Biochemist: How does an antibody grip a patch where exposed tyrosines and aliphatic side chains lie among charged residues? It has to cover greasy surface without stranding polar groups. Our target is a DUF1858 domain-containing protein from Desulfitobacterium.

Target sequence: MVNINSLMKYGDVLKQYPQLKPLFRRLGIPVSGCGIYYLLDMTLDQLAQRYNLATETLLKVLQRGY

Starting Fv, numbered sequentially along each chain: VH: QVQLPESGPRLVKPSETLSLTCSVSGESINNEYSDWTWIRQHPGKGLEWIGNIHYDGRTAYSPSLKTRLTISIDTSKNQFYLRLNSATAADTAVYYCARFFDEDSDDDDTIIYIAVWGQGTTVTVSS VL: DIVMTQSPLSLPVTPGEPASISCRSSQSLVDFRGYNRLDWYLQKPGQSPQLLIYLASNRASGVPDRFSGSGSGTYFTLKISRVEAEDVGVYYCMQAVGKLFTFGQGTKVEIK

The predicted pose of the binder on its target:
Amino acid sequence: MVNINSLMKYGDVLKQYPQLKPLFRRLGIPVSGCGIYYLLDMTLDQLAQRYNLATETLLKVLQRGY
Amino acid sequence: QVQLPESGPRLVKPSETLSLTCSVSGESINNEYSDWTWIRQHPGKGLEWIGNIHYDGRTAYSPSLKTRLTISIDTSKNQFYLRLNSATAADTAVYYCARFFDEDSDDDDTIIYIAVWGQGTTVTVSS
Amino acid sequence: DIVMTQSPLSLPVTPGEPASISCRSSQSLVDFRGYNRLDWYLQKPGQSPQLLIYLASNRASGVPDRFSGSGSGTYFTLKISRVEAEDVGVYYCMQAVGKLFTFGQGTKVEIK
């Protein structure tokens, strides 16, 4: 189980928890591409808003790990 | 085949705005895996990165040019643009557009990496 | 801003000789995923630059085996095992860590 919150940055989450990449992919959130560097400084709250997800839903999926 | 012809005036007067267009063919500019890039090369000198734009309009600019620099994109025309205000003789260079593509595979973390450059266009800033 | 320093800046070679070019960065080029975001480009006389090596060690499509890249972190090397006449030109390293790119100064490779 991972320990994350909505204020953590996407890039830091991917670095600390690389096992979460498949979950982000399944949620439709990019994990690759040159443009990802424009997302890495977003908080998880900002990232959820960009991809039309409730922040609570995103955190629940990520914290369960699958 | 992706092609990236540069176009715009070859002569710019000092203090005027240097404006160039990169016309992208063979690939849609609306691509989340690509950065669309401007690079220049001064006479007899090396390559200098100017800036990038992503399809959604987010930009990254060279700190040395940032105050004069605007890069923009028009996905409906499949083009992106360079504007450099207050041109001086120091802006005389060959200007290239380029595409940097970076995608990893969902299944095995393999990286697909492509870099394609235009032919370059010479811009002279002189009275 | 990451400073990229190439050595040597000029490299005369005899055909058939090996050649080695180094590139040093002021900061680590390891990205958030653990890849060394360092490319090598060749600009042949009168041409646009072309990609030789990406992510420090991977040859781009169509690049001959005589080109190899190595290194990690802040120090990188491009090697040509046996220089050929078609290999003349200026070689550039480029860092692509994060949103800002930086080129090295270039290394001019010439026959003799």

Structural biologist: The structures and binding outcomes are all computed, not measured. Each step is compared with the reference, the best design so far.

Biochemist: The first step combines heavy Y33F, heavy F101D and light F32Y. Heavy Y33 rests on target G33, heavy F101 grazes target C34, and light F32, in CDR-L1, lies against target L14, I36, Y37 and L40. What happens?

Structural biologist: Computed binding goes up, and this becomes the reference. Light Y32 keeps that packing and adds a hydrogen bond to the target V31 backbone. Heavy F33 bonds backbone to backbone with target C34, which heavy D101 still grazes. The new bonds may help, but no replacement can claim the gain alone.

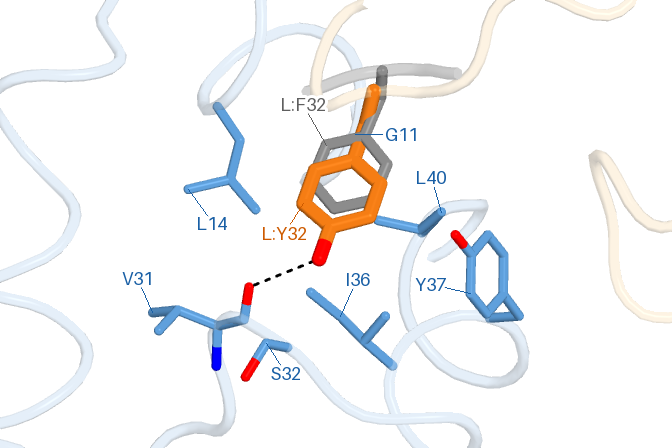
Light F32Y near target V31, I36 and L40, with the old side chain gray, the new one orange and target residues blue. Dashes in these pictures mark polar contacts in a single prediction; some don't hold up in repeat predictions, and the text doesn't count them.

Biochemist: What about heavy D106E with light Y32R? The aspartate forms a salt bridge with target R25, and the tyrosine covers that hydrophobic patch.

Structural biologist: The predicted effect is strongly negative, and no reliable pose emerges. Glutamate preserves the charge, so I suspect the arginine, charged among greasy neighbours.

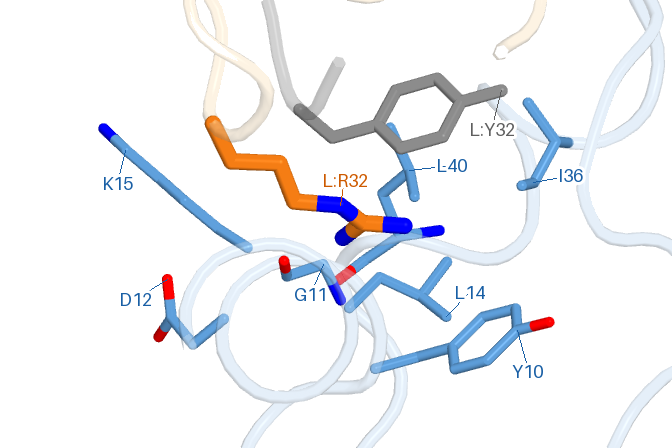
Light Y32R overlaid on the reference pose, near target L14, I36 and L40.

Biochemist: Next come heavy D104E, light R37Q and light G98L. Heavy D104 has a backbone hydrogen bond with target S32. Light R37 packs against and hydrogen-bonds to target Y37, which light G98 brushes.

Structural biologist: Computed binding goes down sharply, leaving the placement uncertain. Losing arginine's reach or crowding the glycine position could each be responsible.

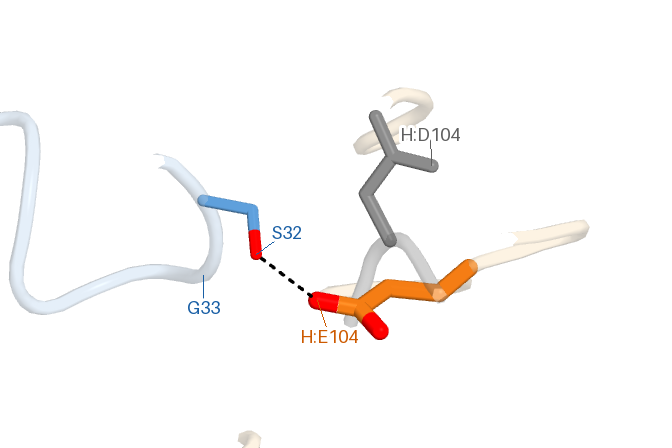
Heavy D104E beside target S32 and G33.

Biochemist: And heavy Y113E in CDR-H3 with light A60F in CDR-L2? Neither original residue touches the target consistently.

Structural biologist: The predicted effect is positive, and both are carried forward. The new residues make no steady contact either, yet heavy E32, H54 and F100 gain contacts with target C34. Heavy F33 loses its bond to that residue, heavy D56 its salt bridge to target R50, and light D31 its bond to target Y37. The benefit is presumably indirect.

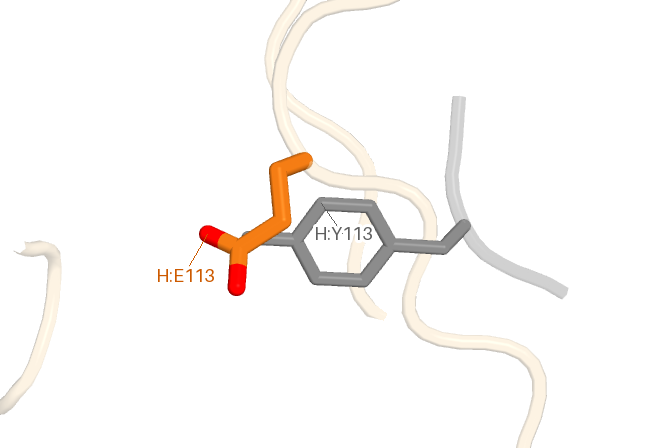
Heavy Y113E, with the old binder overlaid on the new pose and no target residue close enough to show.

Biochemist: Heavy D102, in CDR-H3, leans on target Y37 and hydrogen-bonds to it. How does D102E fare?

Structural biologist: Computed binding goes down. Glutamate keeps both interactions and reaches target G33, while heavy D104 gains a bond to target S32. However, heavy E32 loses its bond to target C34, heavy F100 leaves target Y37, and light V30 loses its backbone bond with target K15. One extra methylene seems to unsettle the surrounding fit.

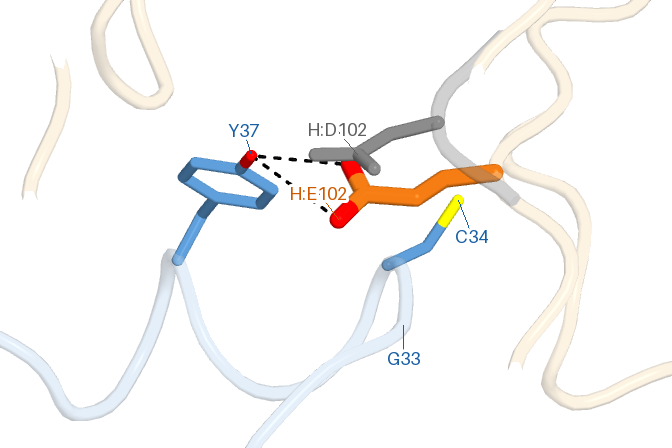
Heavy D102E beside target G33, C34 and Y37.

Biochemist: Now take heavy D106G with light Y32L. The aspartate pairs with target R25, and the tyrosine sits against target L14, I36 and L40.

Structural biologist: The predicted effect is heavily negative, with no trustworthy complex. Glycine cannot form the salt bridge, and leucine lacks a broad, flat ring. Either loss might matter.

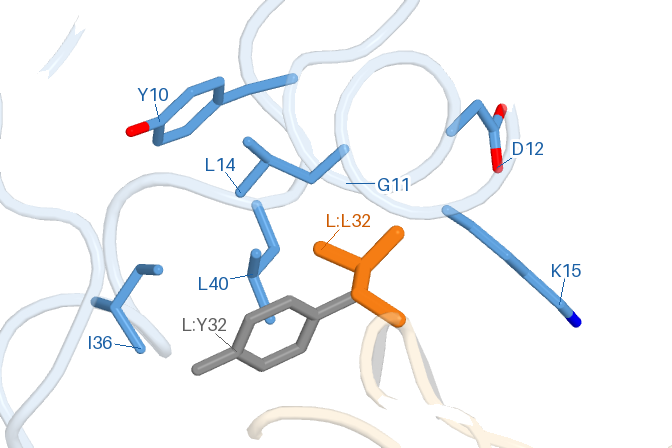
Light Y32L overlaid on the reference pose, near target L14, I36 and L40.

Biochemist: Light A96 and V97, in CDR-L3, only skim target Y37. What do A96T and V97A do?

Structural biologist: Computed binding goes down. The threonine still skims that tyrosine, the alanine has no steady contact, and heavy D106 loses its salt bridge to target R25. A shift in loop packing is possible, but these contacts don't settle the cause.

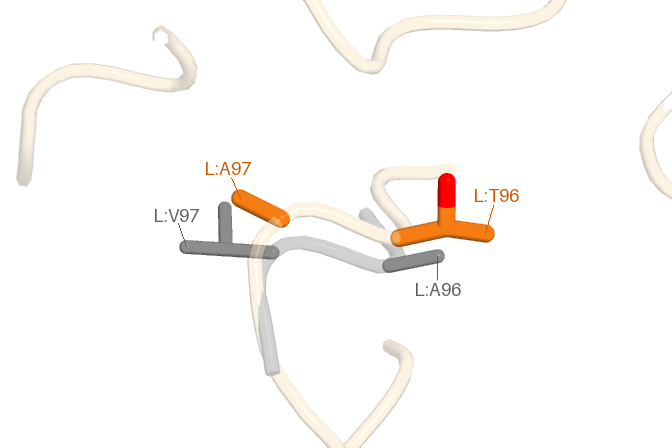
Light A96T and V97A, with no target residue close enough to show.

Biochemist: Then there are heavy N52M, T59Q and D104Q. The first two positions, in CDR-H2, graze target Y38, and the third rests on target S32.

Structural biologist: The predicted effect is markedly negative, and the pose is unresolved. All three side chains grow and one loses its charge, so crowding or altered electrostatics could be involved.

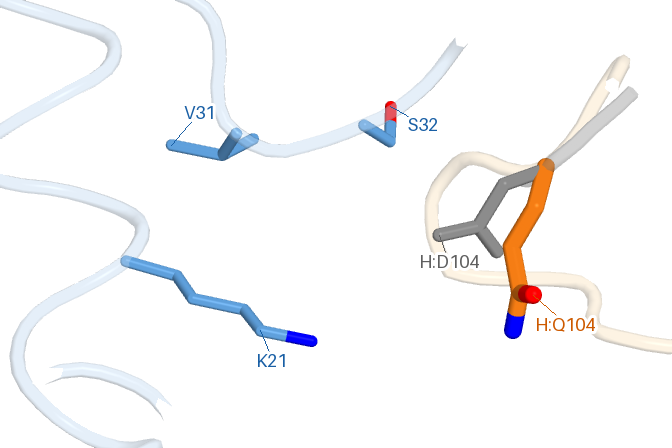
Heavy D104Q near target K21, V31 and S32.

Biochemist: Heavy D35, in CDR-H1, contacts target C34 and Y38 and hydrogen-bonds to the latter. What about D35K alone?

Structural biologist: Computed binding goes down steeply, without a dependable pose. A short carboxylate can accept a hydrogen bond from the tyrosine hydroxyl. Lysine cannot, and its length and opposite charge probably fit poorly too.

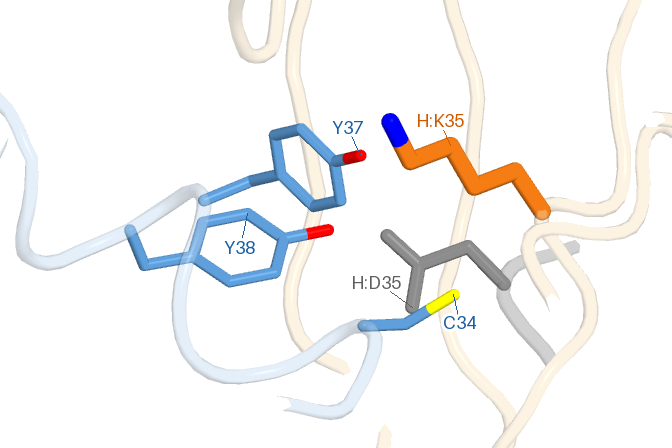
Heavy D35K beside target C34, Y37 and Y38.

Biochemist: Consider heavy F33L, heavy D102W and light R37I. The phenylalanine lies on target G33, and the other two residues hydrogen-bond to target Y37.

Structural biologist: The predicted effect is strongly negative, and no convincing arrangement appears. Replacing two polar partners of that tyrosine with hydrophobic groups is a plausible cause, although the leucine may contribute.

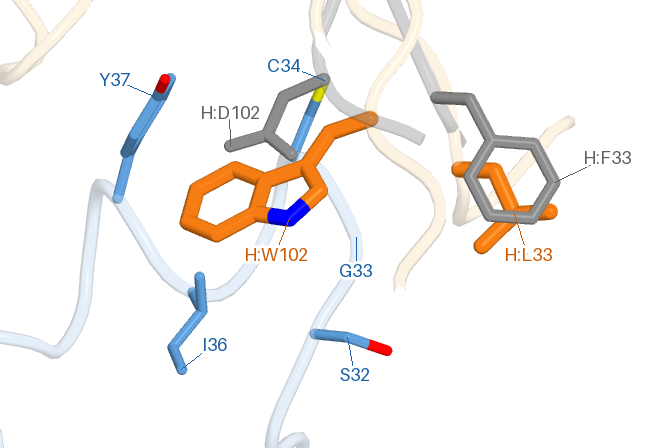
Heavy D102W and F33L near target G33, C34 and Y37.

Biochemist: Heavy R58 lies against target Y38, close to the like charge of target R50, and light R33 hydrogen-bonds to target Y37. How do heavy R58H and light R33K compare?

Structural biologist: Computed binding goes down a long way. Histidine keeps the packing, but lysine loses the bond and sits near the positive target K21. The heavy F100 contact with target Y37 and the light V30 bond with target K15 also disappear. Lysine may be a poor stand-in for arginine here, though it isn't tested alone.

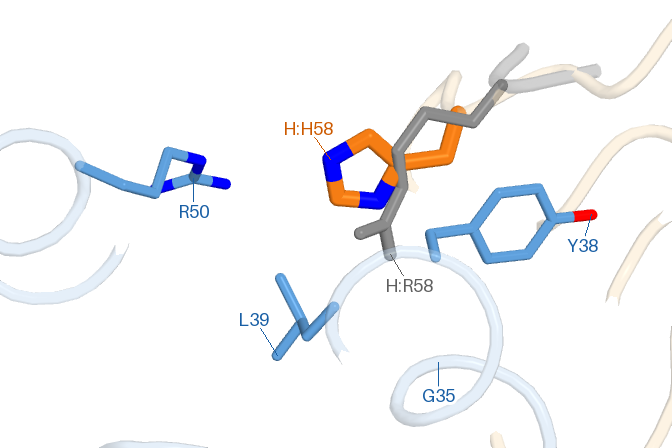
Heavy R58H near target Y38, L39 and R50.

Biochemist: And heavy N52R with R58T? The asparagine just reaches target Y38, while the arginine packs against it near target R50.

Structural biologist: Computed binding is essentially unchanged, so the reference stays. Heavy R52 packs against target Y37 and hydrogen-bonds to target Y38, and heavy T58 keeps the packing without the repulsion. Meanwhile, heavy D104 and D106 lose their contacts with target S32 and R25. Gains and losses may cancel.

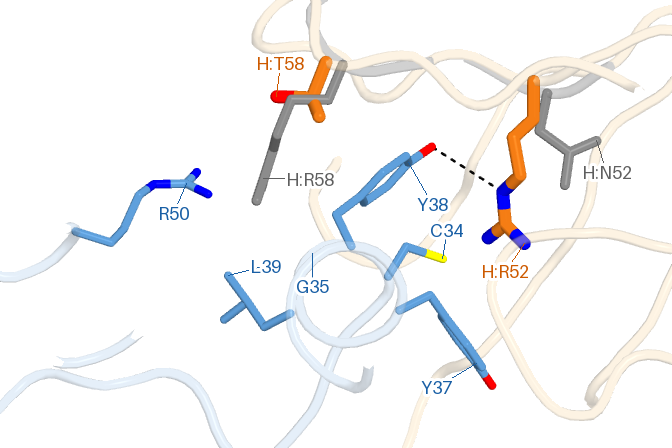
Heavy R58T and N52R near target Y37, Y38 and R50.

Biochemist: What does light Y32E do by itself, replacing the ring against target L14, I36 and L40?

Structural biologist: Its predicted effect is severely negative, with no credible pose. A carboxylate is costly to strip of water and probably cannot cover those hydrocarbon side chains as a ring does.

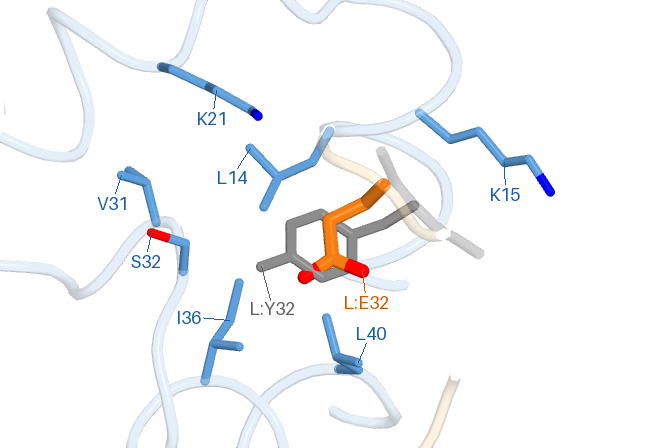
Light Y32E near target L14, I36 and L40.

Biochemist: Heavy I114, in CDR-H3, has no lasting target contact. What about I114M?

Structural biologist: Computed binding goes up, making this the reference. Methionine also lacks steady contact, and heavy D104 comes away from target S32. The contacts don't explain the gain, which may reflect packing within the antibody.

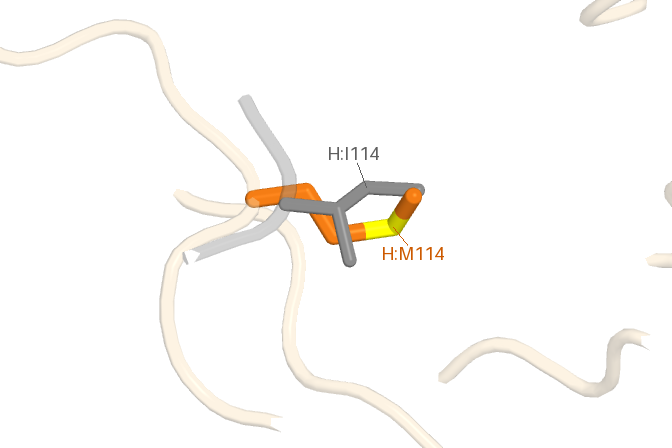
Heavy I114M, with no target residue close enough to show.

Biochemist: Next are heavy I53V, light Y32L and light R33K. The isoleucine brushes target Y38, and the arginine bonds to target Y37. The tyrosine now contacts target G11, L14, I36 and L40 and bonds to the target V31 backbone.

Structural biologist: The predicted effect is sharply negative, and the complex is poorly defined. Both light replacements appear in earlier losing combinations, which casts suspicion on them without separating them.

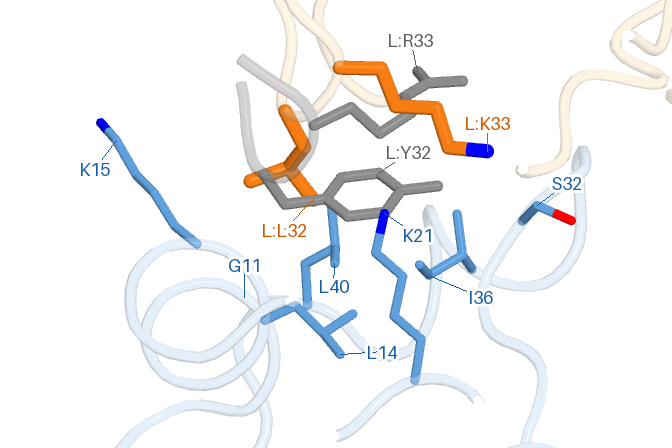
Light Y32L and R33K near target L14, K21 and I36.

Biochemist: Suppose light Y32, with that same packing and backbone bond, becomes methionine. How does Y32M fare alone?

Structural biologist: Computed binding goes down drastically, and no pose is reliable. Hydrophobicity alone seems insufficient, perhaps because a flexible chain cannot reproduce a rigid aromatic face.

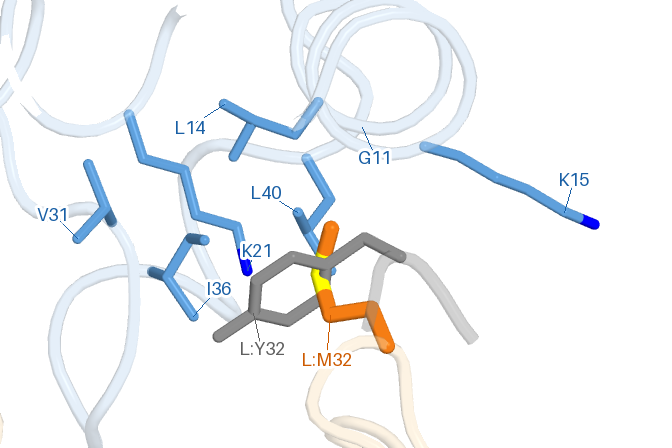
Light Y32M near target L14, V31, I36 and L40.

Biochemist: What of heavy S34F, heavy N52V and light R37V? The first two positions graze target C34 and Y38, respectively. The arginine both packs against and bonds to target Y37.

Structural biologist: The predicted effect is strongly negative. The heavy replacements remain marginal contacts, while light V37 has no steady one. Heavy D102 gains packing with target G33, but light Y32 loses its bond to target V31. Losing the arginine is my suspect, though this combination cannot prove it.

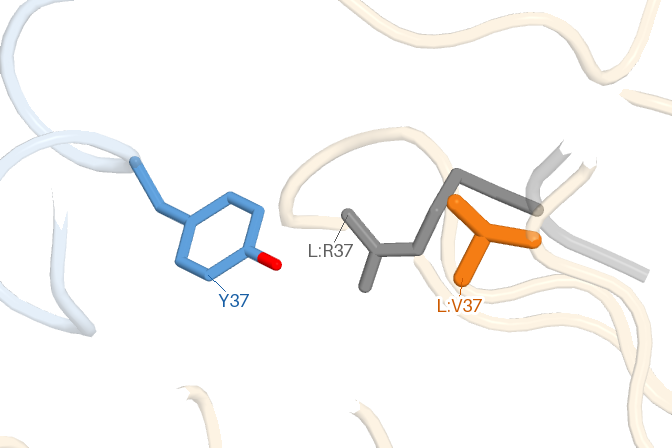
Light R37V beside target Y37.

Biochemist: And light Y32W, replacing the phenol that covers the hydrophobic patch and bonds to target V31?

Structural biologist: The predicted effect is about neutral, and the reference keeps tyrosine. Tryptophan packs against target L14, I36, Y37 and L40 without that bond. Heavy F33 gains contact with target G33, and light R33 loses its bond to target Y37. An aromatic face apparently matters more than the hydroxyl.

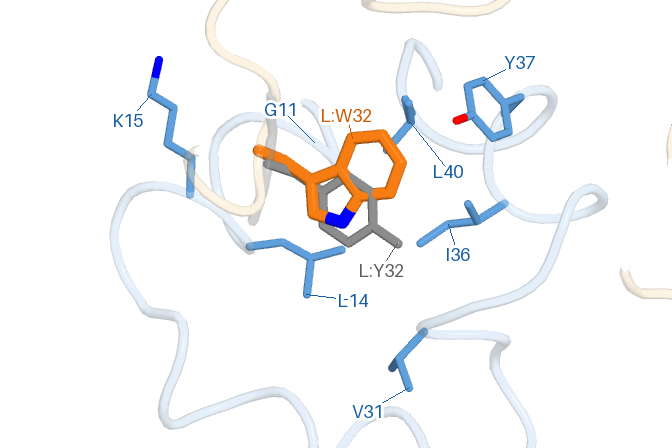
Light Y32W near target L14, I36, Y37 and L40.

Biochemist: Which design comes out best overall?

Structural biologist: The one carrying heavy Y33F, F101D, Y113E and I114M with light F32Y and A60F. Its computed binding is far above the start, though the modelled interface is only moderately confident.

Final sequence: VH: QVQLPESGPRLVKPSETLSLTCSVSGESINNEFSDWTWIRQHPGKGLEWIGNIHYDGRTAYSPSLKTRLTISIDTSKNQFYLRLNSATAADTAVYYCARFDDEDSDDDDTIIEMAVWGQGTTVTVSS VL: DIVMTQSPLSLPVTPGEPASISCRSSQSLVDYRGYNRLDWYLQKPGQSPQLLIYLASNRFSGVPDRFSGSGSGTYFTLKISRVEAEDVGVYYCMQAVGKLFTFGQGTKVEIK

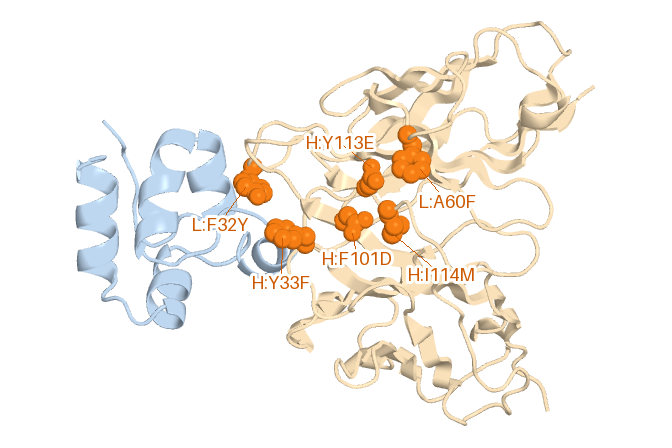
The whole final complex, with the target pale blue, the binder pale orange and side chains that differ from the start as orange spheres.

Biochemist: So what does this target want from a binder?

Structural biologist: The predictions favor an aromatic ring at light 32, tyrosine or tryptophan, against target L14, I36 and L40. They also favor surrounding the target's two exposed tyrosines with packing and hydrogen bonds. Target Y38 meets heavy D35, H54 and R58, while target Y37 meets heavy F100 and D102 and light R33, R37 and K99. Backbone bonds from heavy E32 to target C34 and light V30 to target K15 add support.

They favor keeping short aspartates at heavy 35 and 102 and, less certainly, arginines at light 33 and 37, which only change in combinations. Positions without target contact, such as heavy 114, can also raise computed binding. The choices to avoid are charged or aliphatic residues at light 32, lysine at heavy 35 and a longer side chain at heavy 102.